The starting design is an antibody Fv modelled against a bacterial transcriptional regulator, possibly just one domain of it. Its heavy chain rests mainly on a helical, largely hydrophobic surface, while its light chain meets an adjoining loop. Nothing here has been measured: the structures are computed, and every effect on binding is a prediction model's presumably reasonable guess.

Target sequence: MKKCSEQSLTDLGTRVRRARLAKGYSQDDFAERCGLHRTYIGSIERGERNFTVLNLIKIAKALDTSVGDLFGDKTSSDQE

Starting design: VH: EVQLQQSGAELVRPGALVKLSCKASGFNISDYVIHWVKQRPEQGLELIGWIYQGYGLEIYDPKFQDKASITADTSSNTAYLQLSSLTSEDTAVYYCARLDDDDRLYWGQGTTLTVSS VL: DIKMTQSPSSMSASLGESVTITCKASRDIDNYLSWYQQKPWKSPKTLIYYADNLADGVPSRFSGSGSGQDYSLTISSLESDDTATYYCLQLGNILVTFGSGTKLELK

Modelled complex:
């Protein structure tokens, strides 16, 4: 049984970290690209802090990545 | 002038599917997050989900994951809410709302949906 | 999800009085809280955003305060036009949630 958006949100920090590392960015470099504080990025990646909608969008833009890389279930839908 | 113009009232039967629209004026819908919100008198205001069409990002409240589908069309500058397998619990007013850069919502006028046998 | 507890659910007050409506979040929401006014058959109208910023065109007798988990809307010098339902909204995470509303009636 699959949880909906809550399960995706729980995994979001891990996916952000994975995507950042795939780009070769340090947390400091990534924070600068997002226009966010480096401690905020660390907290997000560890799942210790919630995203606002606007901050989520800043992170997604800095990763220049498809929705699927951050939200696996959505990528399957969008690719069709 | 910023406007969100929603489609007119709908009267539909149980089990049907409906698609509600929210046309943006004064801004490009792809540049902003559009929320969809359900309001029933006894249940108050509930988030359905939101879309940021510019990045193809859609997020749903878990209660609505299997009920709702949110889309947007840049060429018509319109967001859509599709509701499936309608029941009397879906009778409500549905709002679209734009999230502004300072984390506040600008609301459309609402669409009344009545599900009646 | 962040649960919002709004009180009171309804109130009656006289012209010229001051009233206060409260919202408590189940978690710290870092001042990402807005207050909305809704009149019958109308969409919500923004009064306050980011806890204490007055929206354009809103009279200064409306004010917001609070931080962390505890927030308030105060309406001073009540006027008949203030008869409405008031909602708080938290935007501190990606799934926004609303308070249950406060129905304000003038005597």
């Amino acid at each position: 049984m699959k949880k909906c958006s809550e399960q995706s949100l729980t995994d979001l920090g891990t996916r952000v970290r994975r995507a950042r590392l795939a780009k070769g960015y340090s947390q400091d470099d990534f924070a600068e690209r997002c226009g966010l504080h480096r401690t905020y990025i660390g907290s997000i990646e560890r799942g210790e802090r919630n995203f606002t909608v606007l901050n989520l969008i800043k992170i997604a833009k800095a990763l220049d990545t498809s929705v699927g890389d951050l939200f696996g279930d959505k990528t399957s839908s969008d690719q069709e | 002038e910023v406007q969100l113009q929603q489609s007119g009232a709908e009267l539909v039967r149980p089990g049907a599917l409906v698609k509600l629209s929210c046309k943006a004026s004064g801004f490009n819908i792809s540049d902003y997050v559009i929320h969809w919100v359900k309001q029933r008198p006894e249940q108050g205001l509930e988030l359905i989900g939101w879309i940021y069409q510019g990045y193809g990002l859609e997020i749903y409240d878990p209660k609505f994951q299997d009920k709702a589908s949110i889309t947007a069309d840049t060429s018509s500058n319109t967001a859509y809410l599709q509701l499936s397998s309608l029941t009397s619990e879906d009778t409500a007013v549905y709002y679209c709302a734009r999230l502004d850069d300072d984390d506040r919502l600008y609301w459309g006028q609402g669409t009344t949906l009545t599900v009646s046998s | 999800d962040i649960k919002m507890t709004q009180s009171p659910s309804s109130m009656s007050a006289s012209l010229g009085e001051s009233v206060t409506i409260t919202c408590k979040a189940s978690r710290d929401i870092d001042n990402y809280l807005s207050w909305y006014q809704q009149k019958p058959w109308k969409s919500p109208k923004t009064l306050i955003y980011y806890a204490d910023n007055l929206a354009d065109g809103v009279p200064s007798r409306f004010s917001g305060s609070g931080s962390g988990q505890d927030y308030s809307l105060t309406i001073s010098s009540l006027e008949s036009d203030d008869t409405a339902t008031y909602y708080c909204l938290q935007l501190g995470n990606i799934l926004v949630t609303f308070g249950s509303g406060t129905k304000l009636e003038l005597k």

Numbering runs sequentially along each chain. Heavy-chain CDR-H2 spreads from target Val53 to Phe71, and CDR-H3 covers target Val53 and Leu54. Light-chain Ile94, in CDR-L3, nestles among hydrophobic side chains and pairs its backbone with that of target Phe51. Each trial mutates the best design so far, the incumbent, and is compared with it.

## Trial 1: CDR-H2

We begin with heavy-chain Tyr52Trp. The tyrosine lies against target Ile57 and Lys61 and hydrogen-bonds to the lysine. The mutant scores far below the incumbent and is dropped. It cannot be placed reliably on the target; perhaps the indole is too bulky, or the hydroxyl is missed.

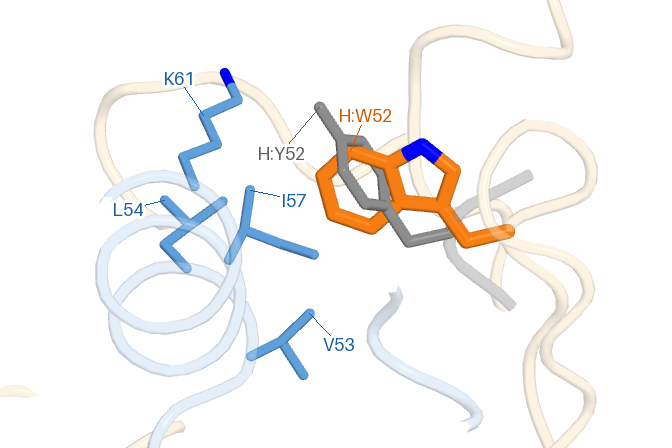
Heavy-chain Tyr52Trp near target Ile57 and Lys61, with the old side chain gray, the new one orange and target residues blue. Only one of the repeated predictions is pictured each time, with dashes for its possible hydrogen bonds; the text follows the consensus of the predictions, so the two can differ.

## Trial 2: CDR-H2

Heavy-chain Gly56Leu adds a side chain where glycine only grazes target Val67 and Asp78. The mutation is predicted to be neutral, so glycine stays. Leucine finds no consistent partner, and its greasy surface presumably goes unused.

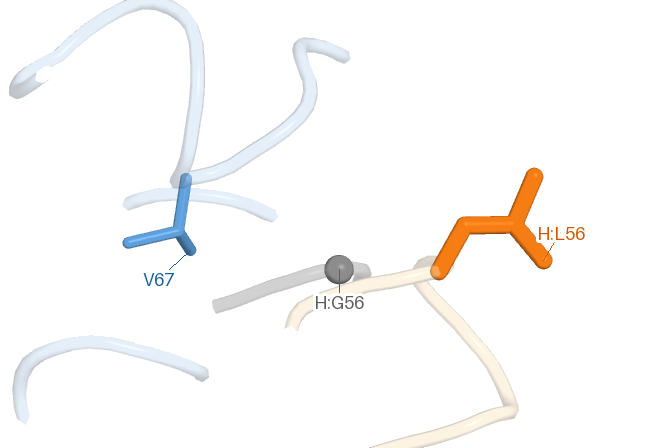
Heavy-chain Gly56Leu with target Val67.

## Trial 3: CDR-L1

Light-chain Arg27Ser shortens a residue that just brushes target Asn50. Predicted affinity increases, and this becomes the incumbent. Serine's contact with Asn50 is equally faint, so the contacts leave the gain unexplained.

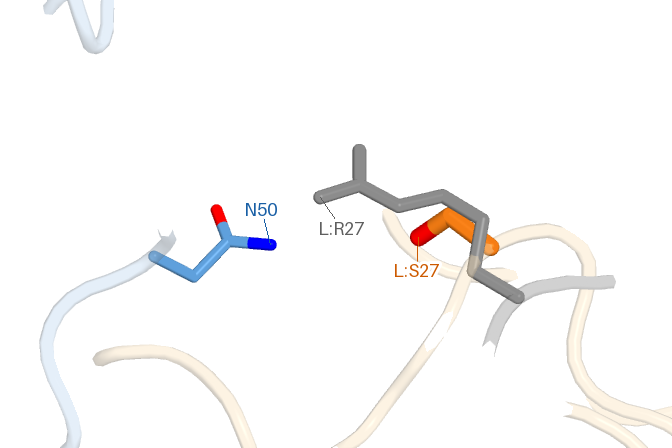
Light-chain Arg27Ser with target Asn50.

## Trial 4: CDR-L1

Next is light-chain Tyr32Lys, replacing a ring that rests on target Thr52. This is predicted to destabilize the complex, and we keep tyrosine. No dependable binding arrangement emerges. A flexible, charged chain is probably a poor substitute for a flat packing surface.

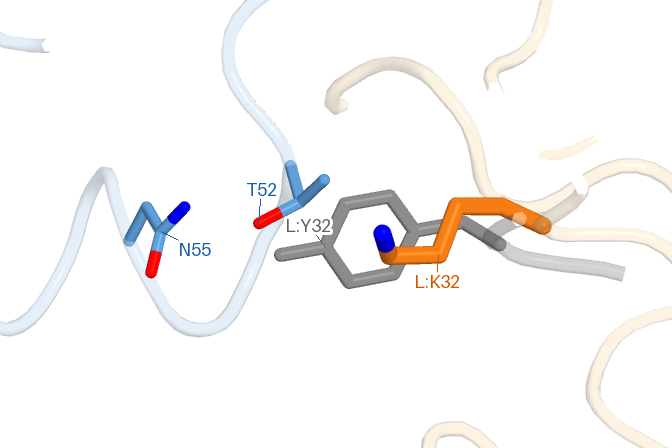
Light-chain Tyr32Lys with target Thr52 and Asn55.

## Trial 5: CDR-H2 and CDR-L3

Now a pair: heavy-chain Leu57Phe + light-chain Ile94Tyr. The leucine touches target Val67. The isoleucine contacts target Phe51, Val53, Leu56 and Phe71, alongside its backbone bond. Together they score above the incumbent, and both are carried forward.

Heavy-chain Phe57 reaches target Val67 and Phe71. Light-chain Tyr94 keeps the backbone bond, trades Phe51 packing for target Leu12, and hydrogen-bonds to the backbone of target Gln7. Light-chain Ser27 and Asp28 also gain hydrogen bonds to target Asn50. Larger rings plausibly fill the hydrophobic surface better, but this trial cannot divide the credit.

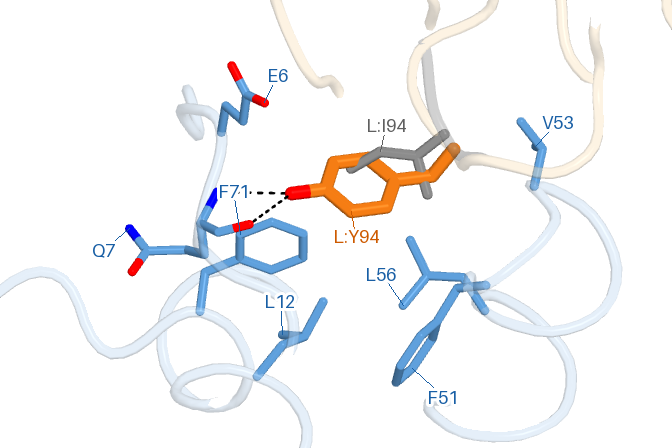
Light-chain Ile94Tyr among target Gln7, Leu12, Phe51, Val53, Leu56 and Phe71.

## Trial 6: CDR-L3

Light-chain Tyr94Ile undoes half of that pair, removing the ring that reaches target Gln7 and Leu12. Predicted affinity is about the same, and tyrosine remains. Isoleucine holds the backbone bond and the central hydrophobic contacts, though several light-chain hydrogen bonds to target Asn50 vanish. This suggests heavy-chain Phe57 can sustain the gain here.

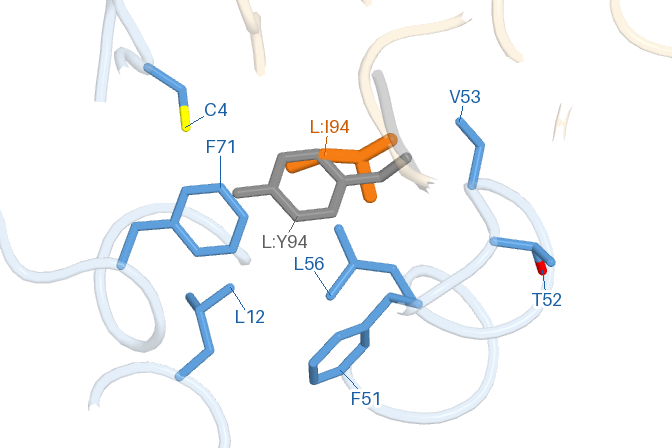
Light-chain Tyr94Ile among target Leu12, Phe51, Val53, Leu56 and Phe71.

## Trial 7: CDR-H3

Heavy-chain Asp103Tyr replaces a carboxylate lying against target Leu54. The mutation is predicted to be beneficial and joins the incumbent. Tyrosine packs against target Leu54 and Thr52 and hydrogen-bonds to the threonine. A ring with a polar tip likely suits this mixed patch better than a charge beside leucine.

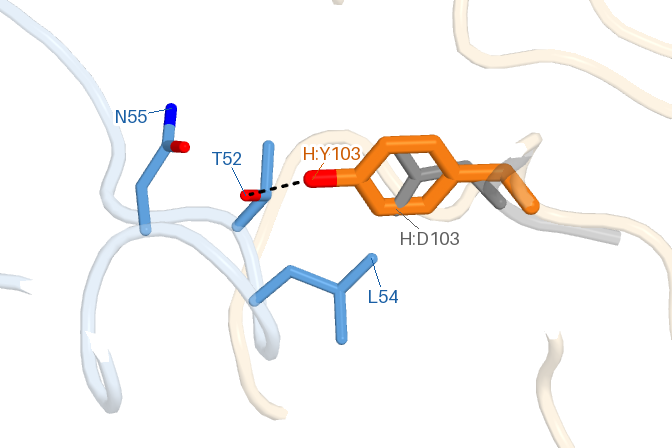
Heavy-chain Asp103Tyr with target Thr52, Leu54 and Asn55.

## Trial 8: CDR-H2

In heavy-chain Trp50Arg, we exchange an indole that covers target Val53, Leu56 and Ile57. Predicted affinity decreases sharply, so tryptophan stays. The model no longer settles on a trustworthy complex, presumably because arginine brings a charge into a wholly hydrophobic patch.

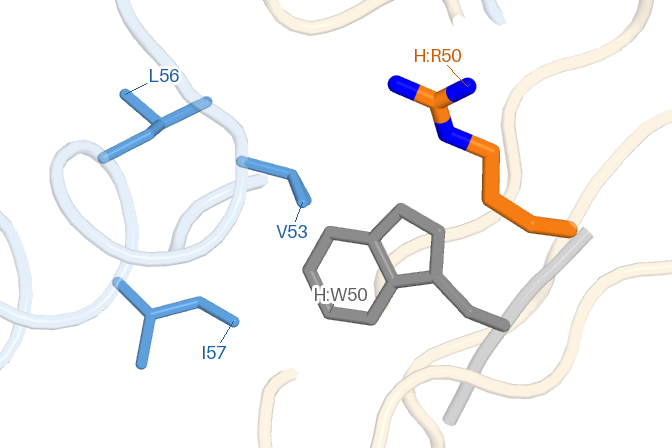
Heavy-chain Trp50Arg with target Val53, Leu56 and Ile57.

## Trial 9: CDR-L1

Light-chain Asp30Glu lengthens the acid that forms a salt bridge with target Arg49. It scores level with the incumbent and is not adopted. The bridge survives, and new contacts elsewhere with target Glu6 bring no evident benefit. Arginine's flexibility probably accommodates either length.

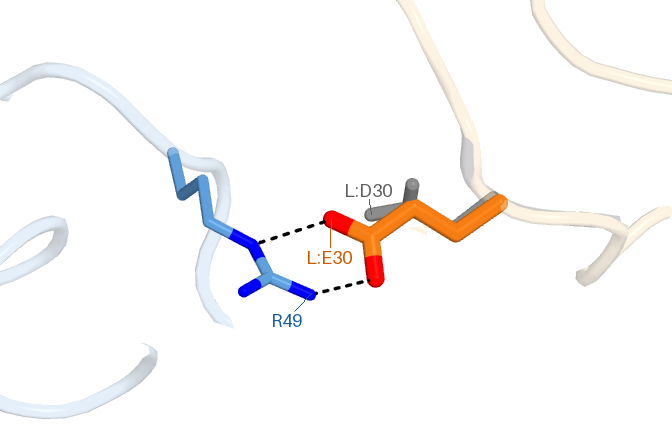
Light-chain Asp30Glu with target Arg49.

## Trial 10: CDR-H2 and CDR-L3

Heavy-chain Phe57Leu + light-chain Tyr94Ile restores both original residues. In the incumbent, the phenylalanine spans target Leu56, Ile57, Ala60 and Val67, and the tyrosine contacts target Leu12, Val53, Leu56 and Phe71. Predicted affinity is much lower, and both rings stay.

Leucine reaches only target Val67. Isoleucine retains much of its pocket but misses target Leu12, while heavy-chain Ile59 loses target Phe71. Thinner hydrophobic coverage is the likely cost.

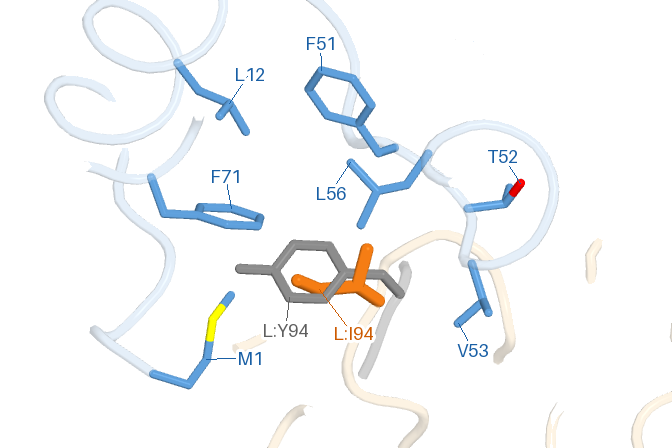
Light-chain Tyr94Ile with target Met1, Leu12, Phe51, Val53, Leu56 and Phe71.

## Trial 11: CDR-H2

Heavy-chain Tyr52His puts a smaller ring where tyrosine engages target Ile57 and Lys61. It is predicted to be deleterious and is discarded. Histidine keeps Ile57 but loses Lys61, and nearby heavy-chain Tyr55 gives up its hydrogen bonds to the target backbone. With tryptophan also disfavored, the site seems to need tyrosine's particular shape and reach.

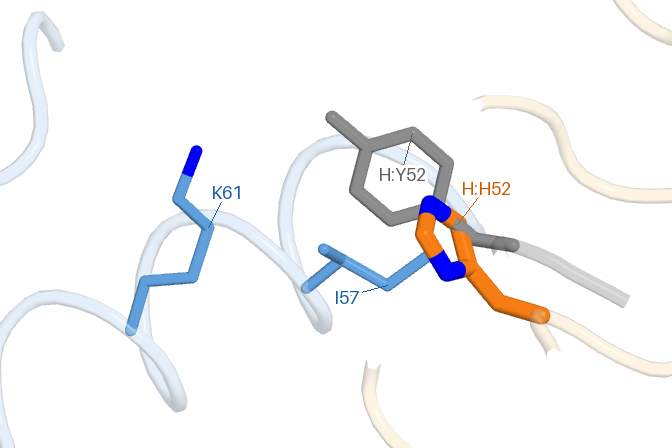
Heavy-chain Tyr52His with target Ile57 and Lys61.

## Trial 12: CDR-L1

Light-chain Ser27Arg brings back arginine where serine scarcely meets target Asn50. Predicted affinity is essentially unchanged, and serine stays. Arginine hydrogen-bonds to Asn50 while light-chain Asn93 stops doing so, possibly an even trade. Serine's earlier advantage apparently depends on the surrounding design.

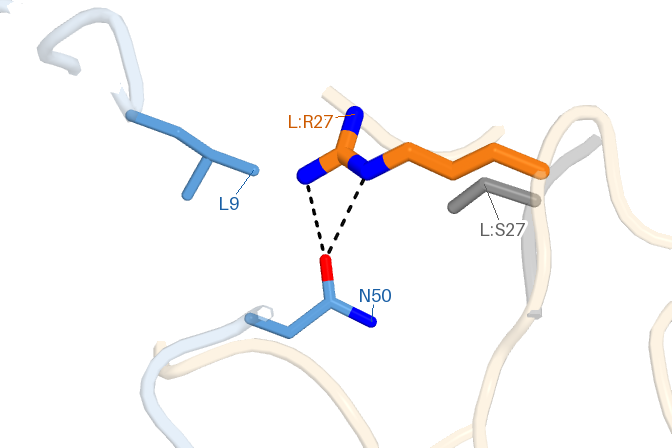
Light-chain Ser27Arg with target Leu9 and Asn50.

## Trial 13: CDR-H3

Heavy-chain Asp101Ile replaces an acid on the fringe of target Leu54. The prediction is neutral, leaving the incumbent in place. Isoleucine also makes only glancing contact, so it is probably too peripheral for hydrophobicity to help.

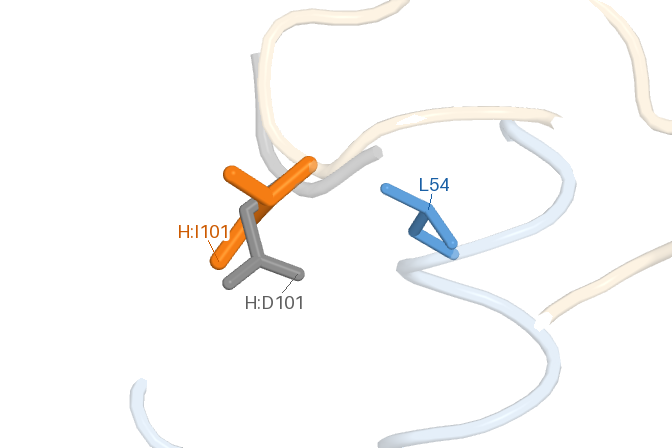
Heavy-chain Asp101Ile with target Leu54.

## Trial 14: CDR-H3

Heavy-chain Tyr103Phe removes just the hydroxyl from a residue that packs on target Thr52 and Leu54 and hydrogen-bonds to Thr52. The variant scores below the incumbent and is set aside. Both packing contacts persist without the hydrogen bond, which suggests the hydroxyl itself contributes.

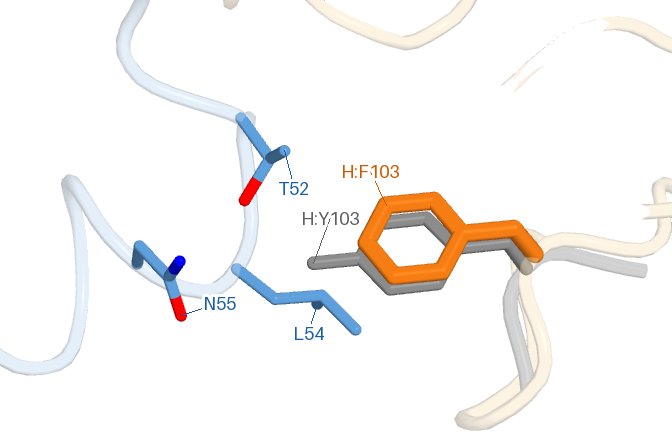
Heavy-chain Tyr103Phe with target Thr52, Leu54 and Asn55.

## Trial 15: CDR-L3

We return to light-chain Tyr94Ile, now with heavy-chain Tyr103 present. The outgoing ring touches target Leu12, Val53, Leu56 and Phe71. This time predicted affinity decreases, and tyrosine is retained.

Target Leu12 is lost, as is the bond from light-chain Asn93 to target Asn50. Both were also lost in trial 6, so contacts do not explain the difference. The drop is smaller than in trial 10, however, implying that heavy-chain Phe57 contributes too.

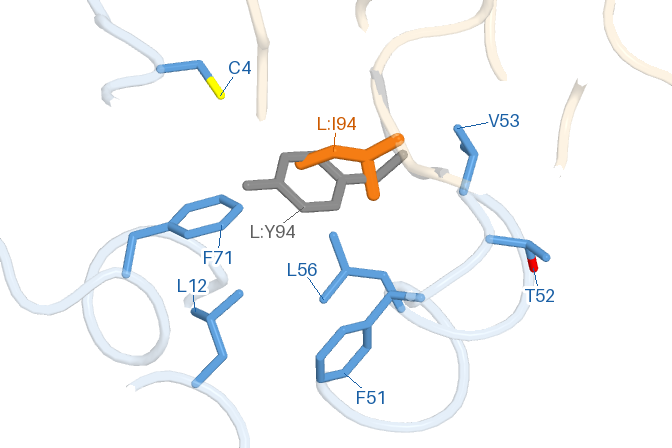
Light-chain Tyr94Ile beside target Leu12, Phe51, Val53, Leu56 and Phe71.

## Trial 16: CDR-L3

Light-chain Leu91Met + Gly92Arg changes two lightly engaged residues: leucine skims target Thr52, and glycine skims target Asn50, Phe51 and Thr52. The pair is predicted to destabilize the complex, and neither is kept. Methionine remains marginal. Arginine hydrogen-bonds to the backbone of target Asn50 but sits near target Arg49. Repulsion is a plausible cause, though neither mutation is tested alone.

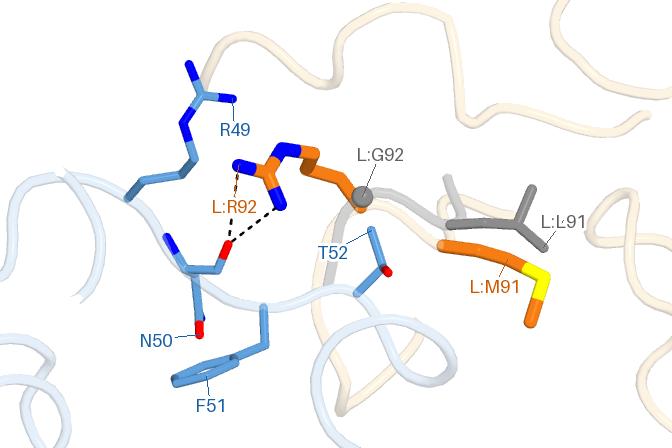
Light-chain Leu91Met + Gly92Arg with target Arg49, Asn50, Phe51 and Thr52.

## Trial 17: CDR-H2 and CDR-L3

Consider heavy-chain Tyr55Arg + light-chain Tyr94Leu. The first tyrosine lies along target Ala60, Lys61 and Thr65, bonding to the backbones of Ala60 and Thr65. The second occupies the hydrophobic pocket and pairs with target Phe51. Predicted affinity is lower, so the incumbent stands.

Arginine keeps the Thr65 bond but loses Ala60, and places its charge beside Lys61. Leucine loses target Leu12 and the backbone pairing. Heavy-chain Tyr52 also loses its bond to target Lys61. Either mutation could be responsible.

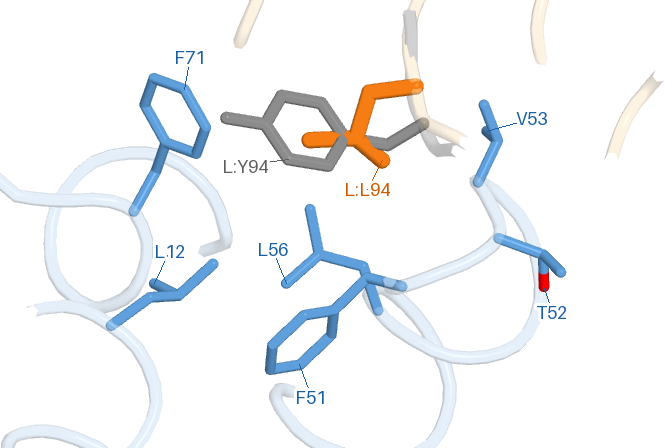
Light-chain Tyr94Leu with target Leu12, Phe51, Val53, Leu56 and Phe71.

## The resulting design

The best design comes from trial 7 and carries heavy-chain Leu57Phe + Asp103Tyr and light-chain Arg27Ser + Ile94Tyr. It scores far above the start, although its predicted interface is only moderately confident.

Final design: VH: EVQLQQSGAELVRPGALVKLSCKASGFNISDYVIHWVKQRPEQGLELIGWIYQGYGFEIYDPKFQDKASITADTSSNTAYLQLSSLTSEDTAVYYCARLDDDYRLYWGQGTTLTVSS VL: DIKMTQSPSSMSASLGESVTITCKASSDIDNYLSWYQQKPWKSPKTLIYYADNLADGVPSRFSGSGSGQDYSLTISSLESDDTATYYCLQLGNYLVTFGSGTKLELK

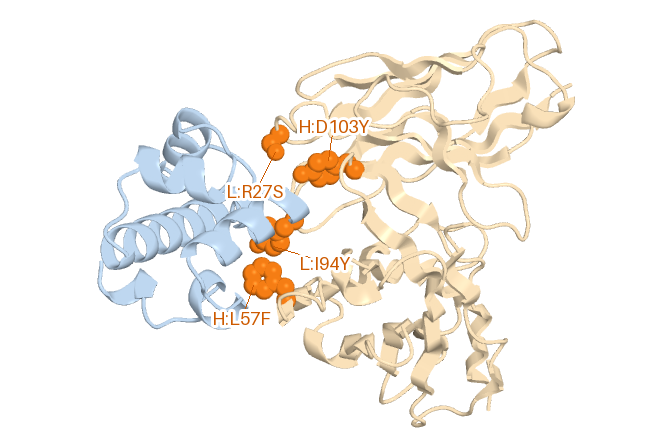
The whole final complex, with the target pale blue, the binder pale orange and side chains that differ from the start as orange spheres.

So what does this target want? The predictions favor aromatic coverage of its hydrophobic surface around Val53, Leu56, Ile57, Val67 and Phe71, supplied by heavy-chain Trp50 and Phe57 and light-chain Tyr94, which also pairs with the backbone of target Phe51.

At the polar margins, they favor tyrosines that both pack and hydrogen-bond: heavy-chain Tyr52 at target Lys61, heavy-chain Tyr103 at target Thr52 and, less certainly, heavy-chain Tyr55. Light-chain position 32 prefers its ring to lysine, and either acid at light-chain position 30 serves target Arg49.

They disfavor replacing packed rings with positive charges, resizing heavy-chain Tyr52 and, more tentatively, placing arginine near target Arg49 or Lys61. Extra hydrophobic bulk at peripheral heavy-chain positions 56 and 101 brings no predicted gain.